Q: The target is the nucleoid-associated protein HKO74_13010, from Pseudomonadota.

Target sequence: MKGGIGQLMKQAQQMQADMKKAQEEMASISVTGESGAGMVRITMTCQHQVQAVNIDDSLLDDDKEMLEDLITAAFNDAIRKVEKTVQEKFSGMTAGMQLPPGMKLPF

Starting minibinder: PYAHPLGYYFKGDLRRMSEFLRRLEAADGDEAAIRRVLRDFRDKFPNRHFFELLEEMVERALRADAAASHN

A: Nothing here is measured; all structures and effects on binding are computed predictions.

Q: In round one, is predicted binding lower or higher after the binder replacements P1→S, I34→K and V58→K?

A: Much lower, so the start remains the baseline. P1 has no steady contact, but I34 and V58 rest against target I5 and L8. Charged lysines probably suit that greasy patch poorly, and the variant cannot be placed reliably.

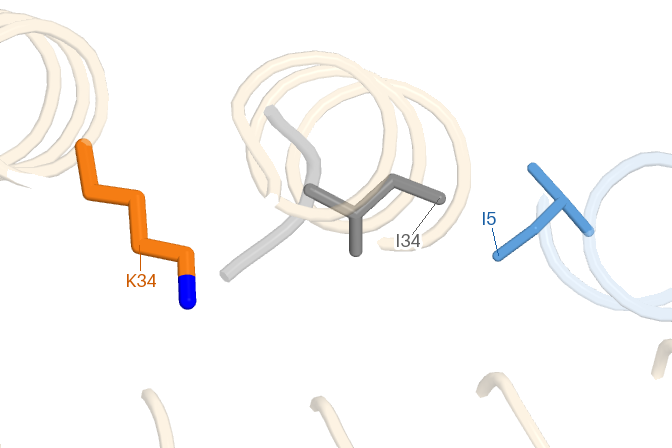
I34→K near target I5, overlaid on the baseline pose, with the old side chain gray, the new one orange and target residues blue. Only one of the repeated predictions is pictured each time, with dashes for its possible hydrogen bonds; the text counts only contacts that most of the models share.

Q: Say we engineer in L21→M and E56→G. Predicted gain, loss, or no real change?

A: No real change, so neither is kept. On the first helix, methionine preserves leucine's contacts with target M9 and A12 and adds Q13. Glycine gives up the contact with target M103, which seems dispensable.

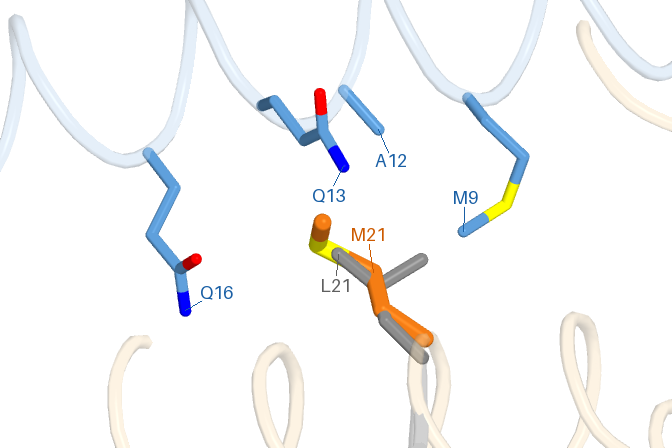
L21→M beside target M9, A12 and Q13.

Q: Do P1→K, L14→A and F50→Y make the binder less effective in the prediction?

A: Yes, less effective, with an uncertain pose, and they are dropped. Baseline L14 lies against target Q16, M19 and K20, and F50 against M15, M19 and P106. Shrinking one and adding a hydroxyl to the other may weaken the nonpolar cover over M19.

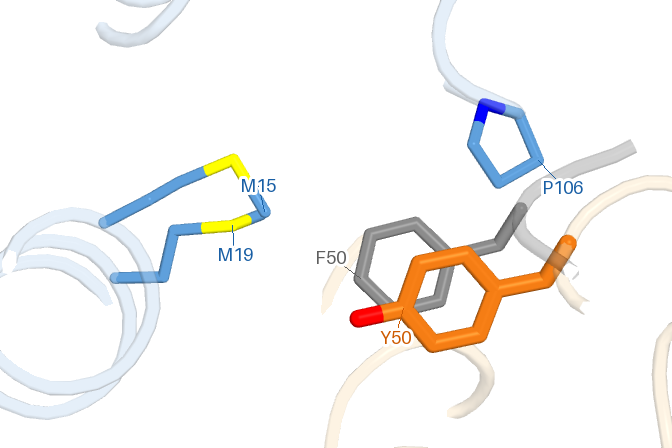
F50→Y beside target M15, M19 and P106.

Q: Evaluate L6→F, M17→F and E56→L: is the predicted binder better, worse, or equivalent?

A: Better, and this becomes the baseline. F17 keeps methionine's contacts with target A12, M15 and Q16 and extends to M19, so its broad ring may fill that surface better. Position 6 still meets target F90, and 56 still meets M103. The credit cannot be divided.

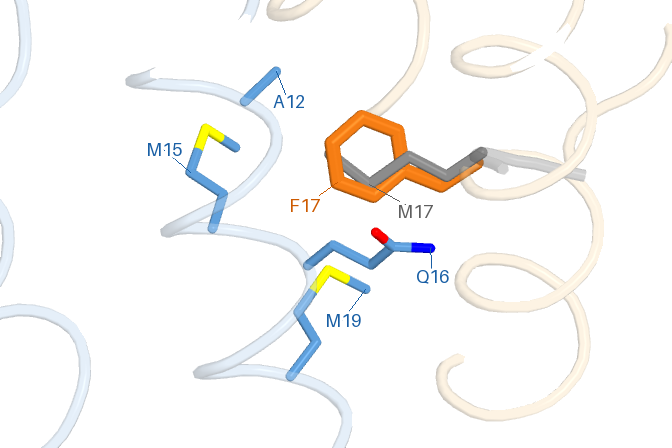
M17→F beside target A12, M15, Q16 and M19.

Q: Is predicted binding lower or higher after F10→Y, D28→E, F50→G and L62→F?

A: Much lower, with no dependable pose, so the baseline stays. Glycine removes the ring that meets target M15 and M19, a plausible cause. However, F10 near target M19 and F107 and L62 on I5 change too. D28 has no steady partner.

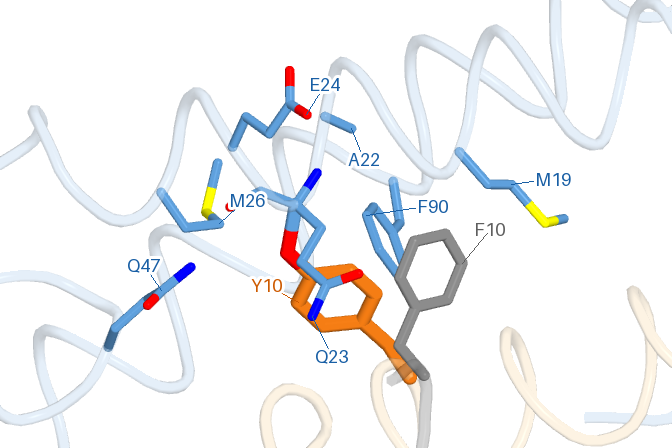
F10→Y among target M19, A22, Q23 and F90.

Q: Say we introduce A33→K, H49→E and L56→E. Predicted gain, loss, or no real change?

A: No real change, and none is adopted. Position 33 stays off the target, while 49 and 56 still touch target P106 and M103. This suggests that round four owes little to its leucine.

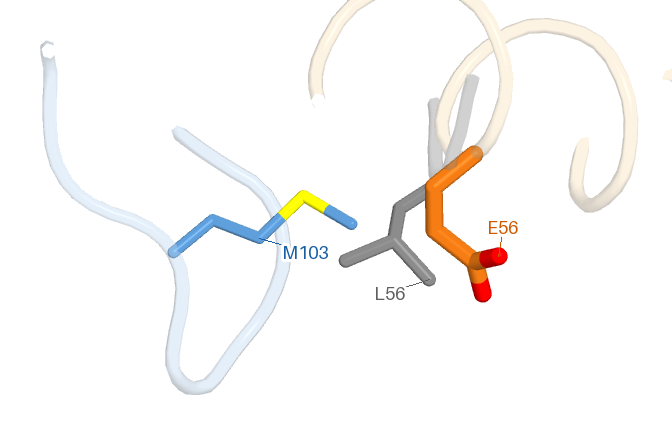
L56→E beside target M103.

Q: Are P1→N, G7→S and V58→Y predicted to make the binder less effective?

A: Yes, far less, and they are discarded. No convincing complex emerges. Of the three original residues, only V58 on the third helix has a steady partner, target L8, and tyrosine may be too bulky there.

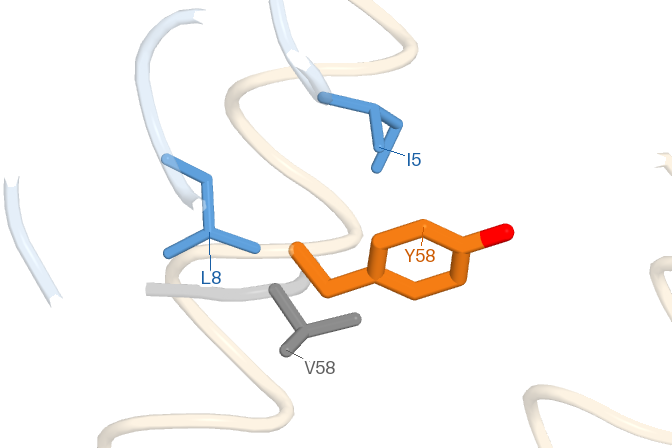
V58→Y near target I5 and L8, overlaid on the baseline pose.

Q: Evaluate F10→L with H49→E: predicted better, worse, or equivalent?

A: Equivalent, so the baseline holds. Leucine keeps target Q23 and trades M19, A22 and F107 for F90, suggesting that a ring is optional. Position 49 stays on target P106.

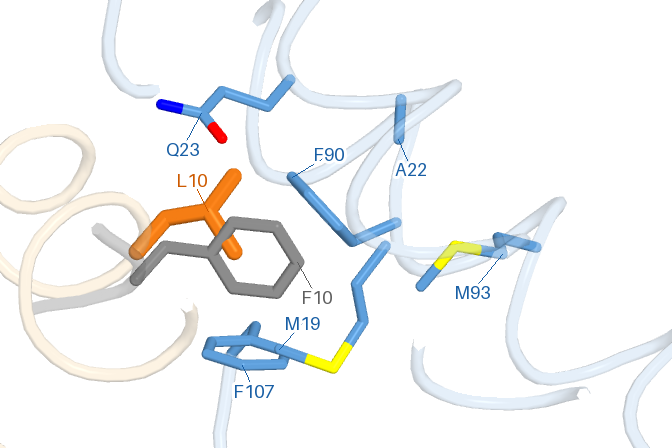
F10→L among target M19, Q23, F90 and F107.

Q: Is predicted binding lower or higher after G7→S, Y9→M, F10→L and L56→E?

A: Higher, and all four enter the baseline. Where glycine has no steady contact, S7 hydrogen-bonds to target E83 through both backbone and side chain, and touches V86. Binder F6 also gains a backbone bond to E83. L10 meets target F90 and F107, E56 keeps M103, and M9 makes no lasting contact. The new bonds are the likeliest explanation, which also casts more suspicion on round seven's tyrosine.

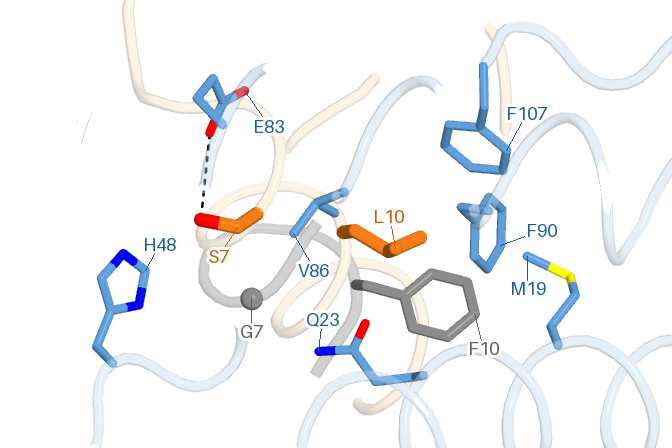
F10→L and G7→S near target E83, V86, F90 and F107.

Q: Say we make L14→V and L21→Y. Predicted gain, loss, or no real change?

A: A large loss, and both are rejected. V14 retains target M19 and Q23 and adds K20, while Y21 keeps A12 and trades Q16 for M9 and Q13. Farther away, binder S7 loses its hold on target E83 and V86. Valine's poor fit in helices or tyrosine's bulk may disturb how the first helix sits.

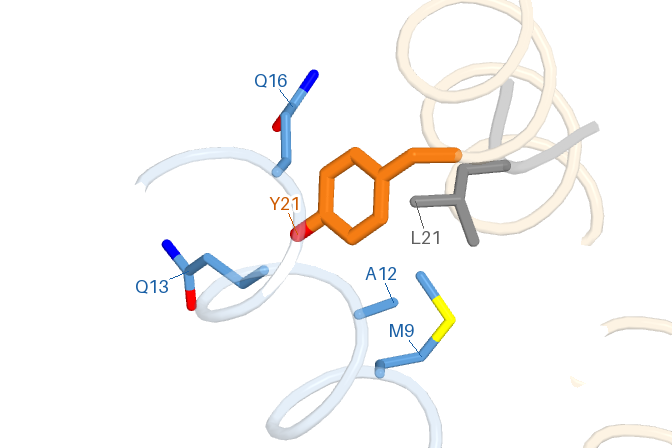
L21→Y beside target M9, A12, Q13 and Q16.

Q: Do L24→R and R60→K render the binder less effective, as modelled?

A: Yes, by a wide margin; the pose is unresolved and the baseline stands. L24 covers target M9, an awkward place for a charge. R60 touches target M103 and hydrogen-bonds to the backbone of P101, which the shorter lysine may not reproduce.

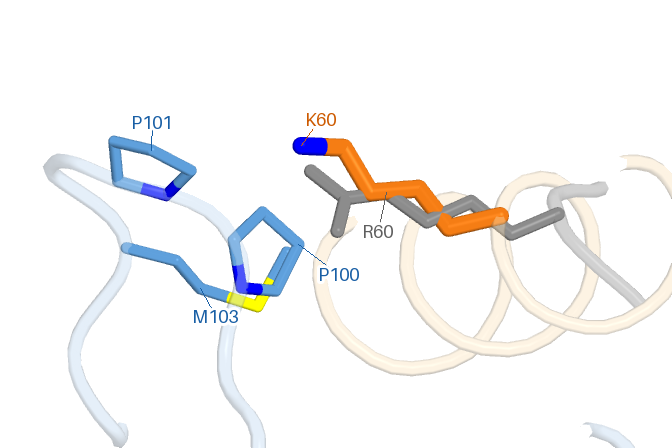
R60→K beside target P100, P101 and M103.

Q: Evaluate K11→F, F17→V and L53→K: predicted better, worse, or equivalent?

A: Far worse, with no trustworthy pose, so none survives. K11 only grazes target Q23. The likelier problems are losing the ring over target M15 and M19, and putting a charge where L53 meets target M103 and L105.

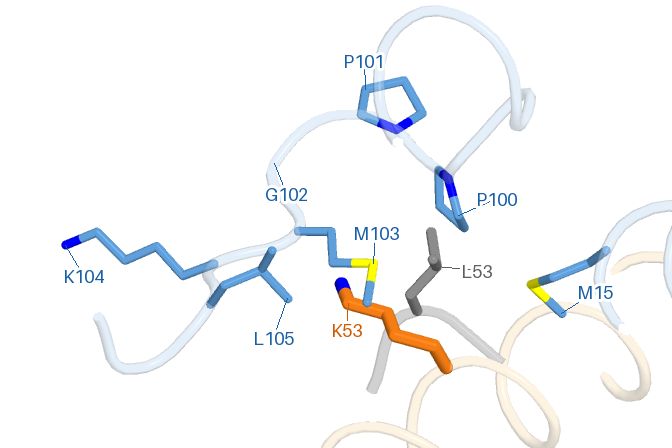
L53→K near target M15, M103 and L105.

Q: Is predicted binding lower or higher after P5→G, L21→F, E25→D and R60→T?

A: Much lower, so these are set aside, and the binder's placement is unclear. Glycine may loosen the loop that touches target E83, phenylalanine may crowd A12, and threonine is probably too short to reach P101. E25 only brushes target M9 and Q13. No single cause is isolated.

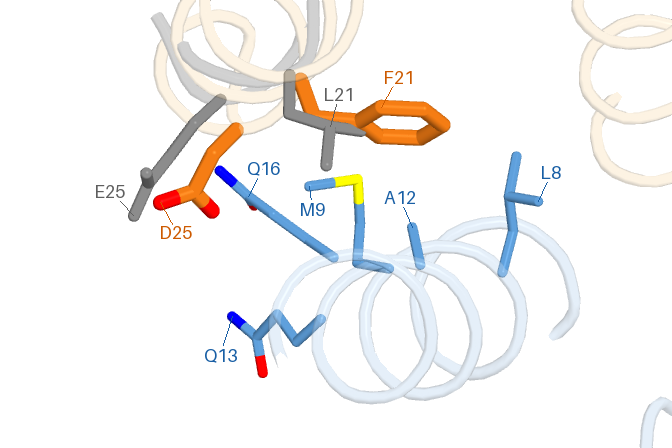
L21→F and E25→D near target M9, A12, Q13 and Q16.

Q: Say we try Y2→L, L10→D, L53→Y and R60→Y. Predicted gain, loss, or no real change?

A: A large loss, leaving the baseline unchanged. Position 2 stays clear, and the pose shifts. Y53 spreads onto target M15, M97, L99 and P106, but charged D10 leaves F90 and F107. Y60 loses arginine's bond to target P101, and F6 loses its bond to E83. Wider contact at one spot apparently cannot repay those losses.

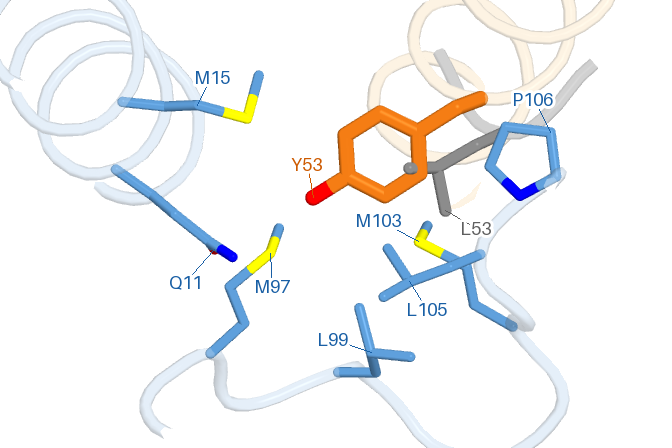
L53→Y among target M15, M97, L99, M103, L105 and P106.

Q: Are H49→E and E59→M predicted to make the binder less effective?

A: No, more effective, and both join the baseline. Position 49 touches target P106 as before, and 59 has no steady partner either way, so the contacts do not explain the gain.

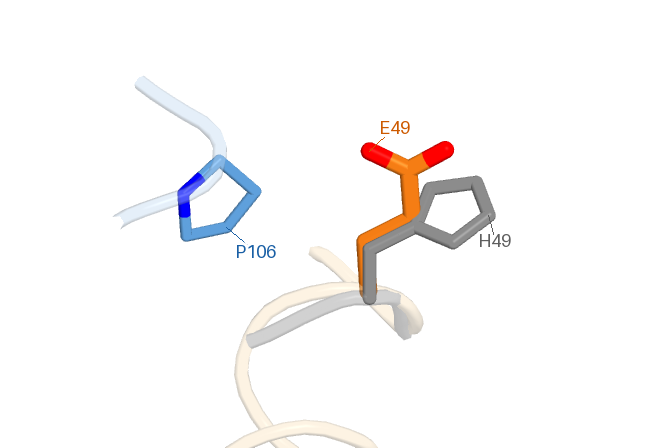
H49→E beside target P106.

Q: Evaluate L24→Q with D65→Y: predicted better, worse, or equivalent?

A: Far worse, without a credible pose, and neither is retained. D65 hydrogen-bonds to the backbone of target G4 and I5, probably capping the start of that helix as tyrosine could not. Glutamine also puts a polar group against target M9.

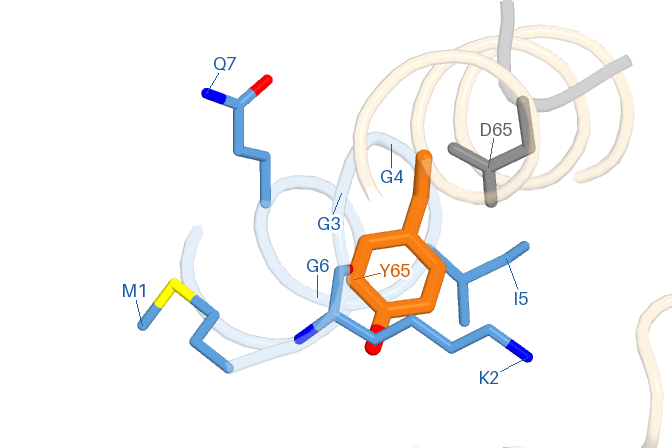
D65→Y near target G3, G4 and I5, overlaid on the baseline pose.

Q: Is predicted binding lower or higher after G12→S, A33→K, R48→P and A64→I?

A: Higher, and all four are kept. Unlike alanine, I64 reaches target G4, where the missing side chain leaves room. The other three make no steady contact, but binder N47 gains a hydrogen bond to the backbone of target P106, perhaps because P48 stiffens the neighbouring chain. Either effect could contribute.

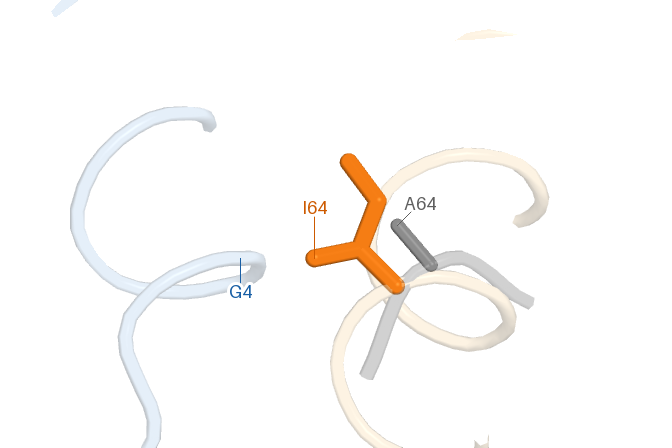
A64→I beside target G4.

Q: Which design is best overall?

A: This last one, with a confidently modelled interface and far better predicted binding than the start.

Final sequence: PYAHPFSYMLKSDLRRFSEFLRRLEAADGDEAKIRRVLRDFRDKFPNPEFFELLEEMVMRALRIDAAASHN

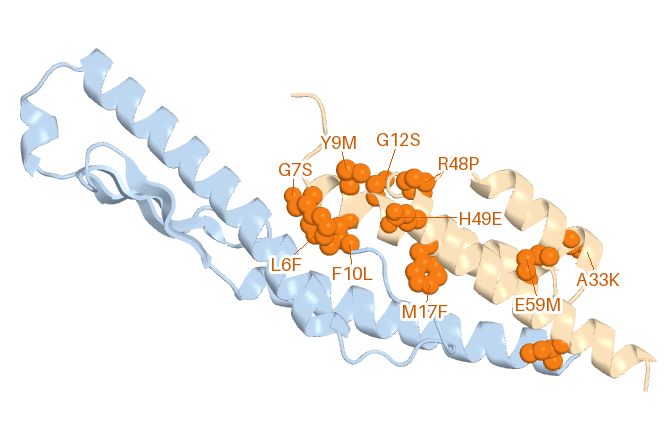
The final complex, with the target pale blue, the binder pale orange and side chains that differ from the start as orange spheres.

Q: What does this target want from a binder?

A: The predictions favor a broad nonpolar face. Binder F17 and F50 cover target M19, with leucines at 14, 21 and 24 along the same target helix. F6 and L10 meet the patch formed by target V86, F90 and F107. L53 and M57 hold target M103, while I34, V58, A61, L62 and I64 gather around G4, I5 and L8.

They also favor polar anchors at the edges: binder S7 for target E83, D65 for the backbone of G4 and I5, R60 for that of P101, and N47 for that of P106. Binder positions 33, 49 and 56 tolerate charge.

Since replacements come in groups, the warnings are inferences. The predictions disfavor charge at binder positions 10, 24, 34, 53 and 58, smaller residues at 14, 17 and 50, aromatic rings at 21 and 58, and replacing R60 or D65.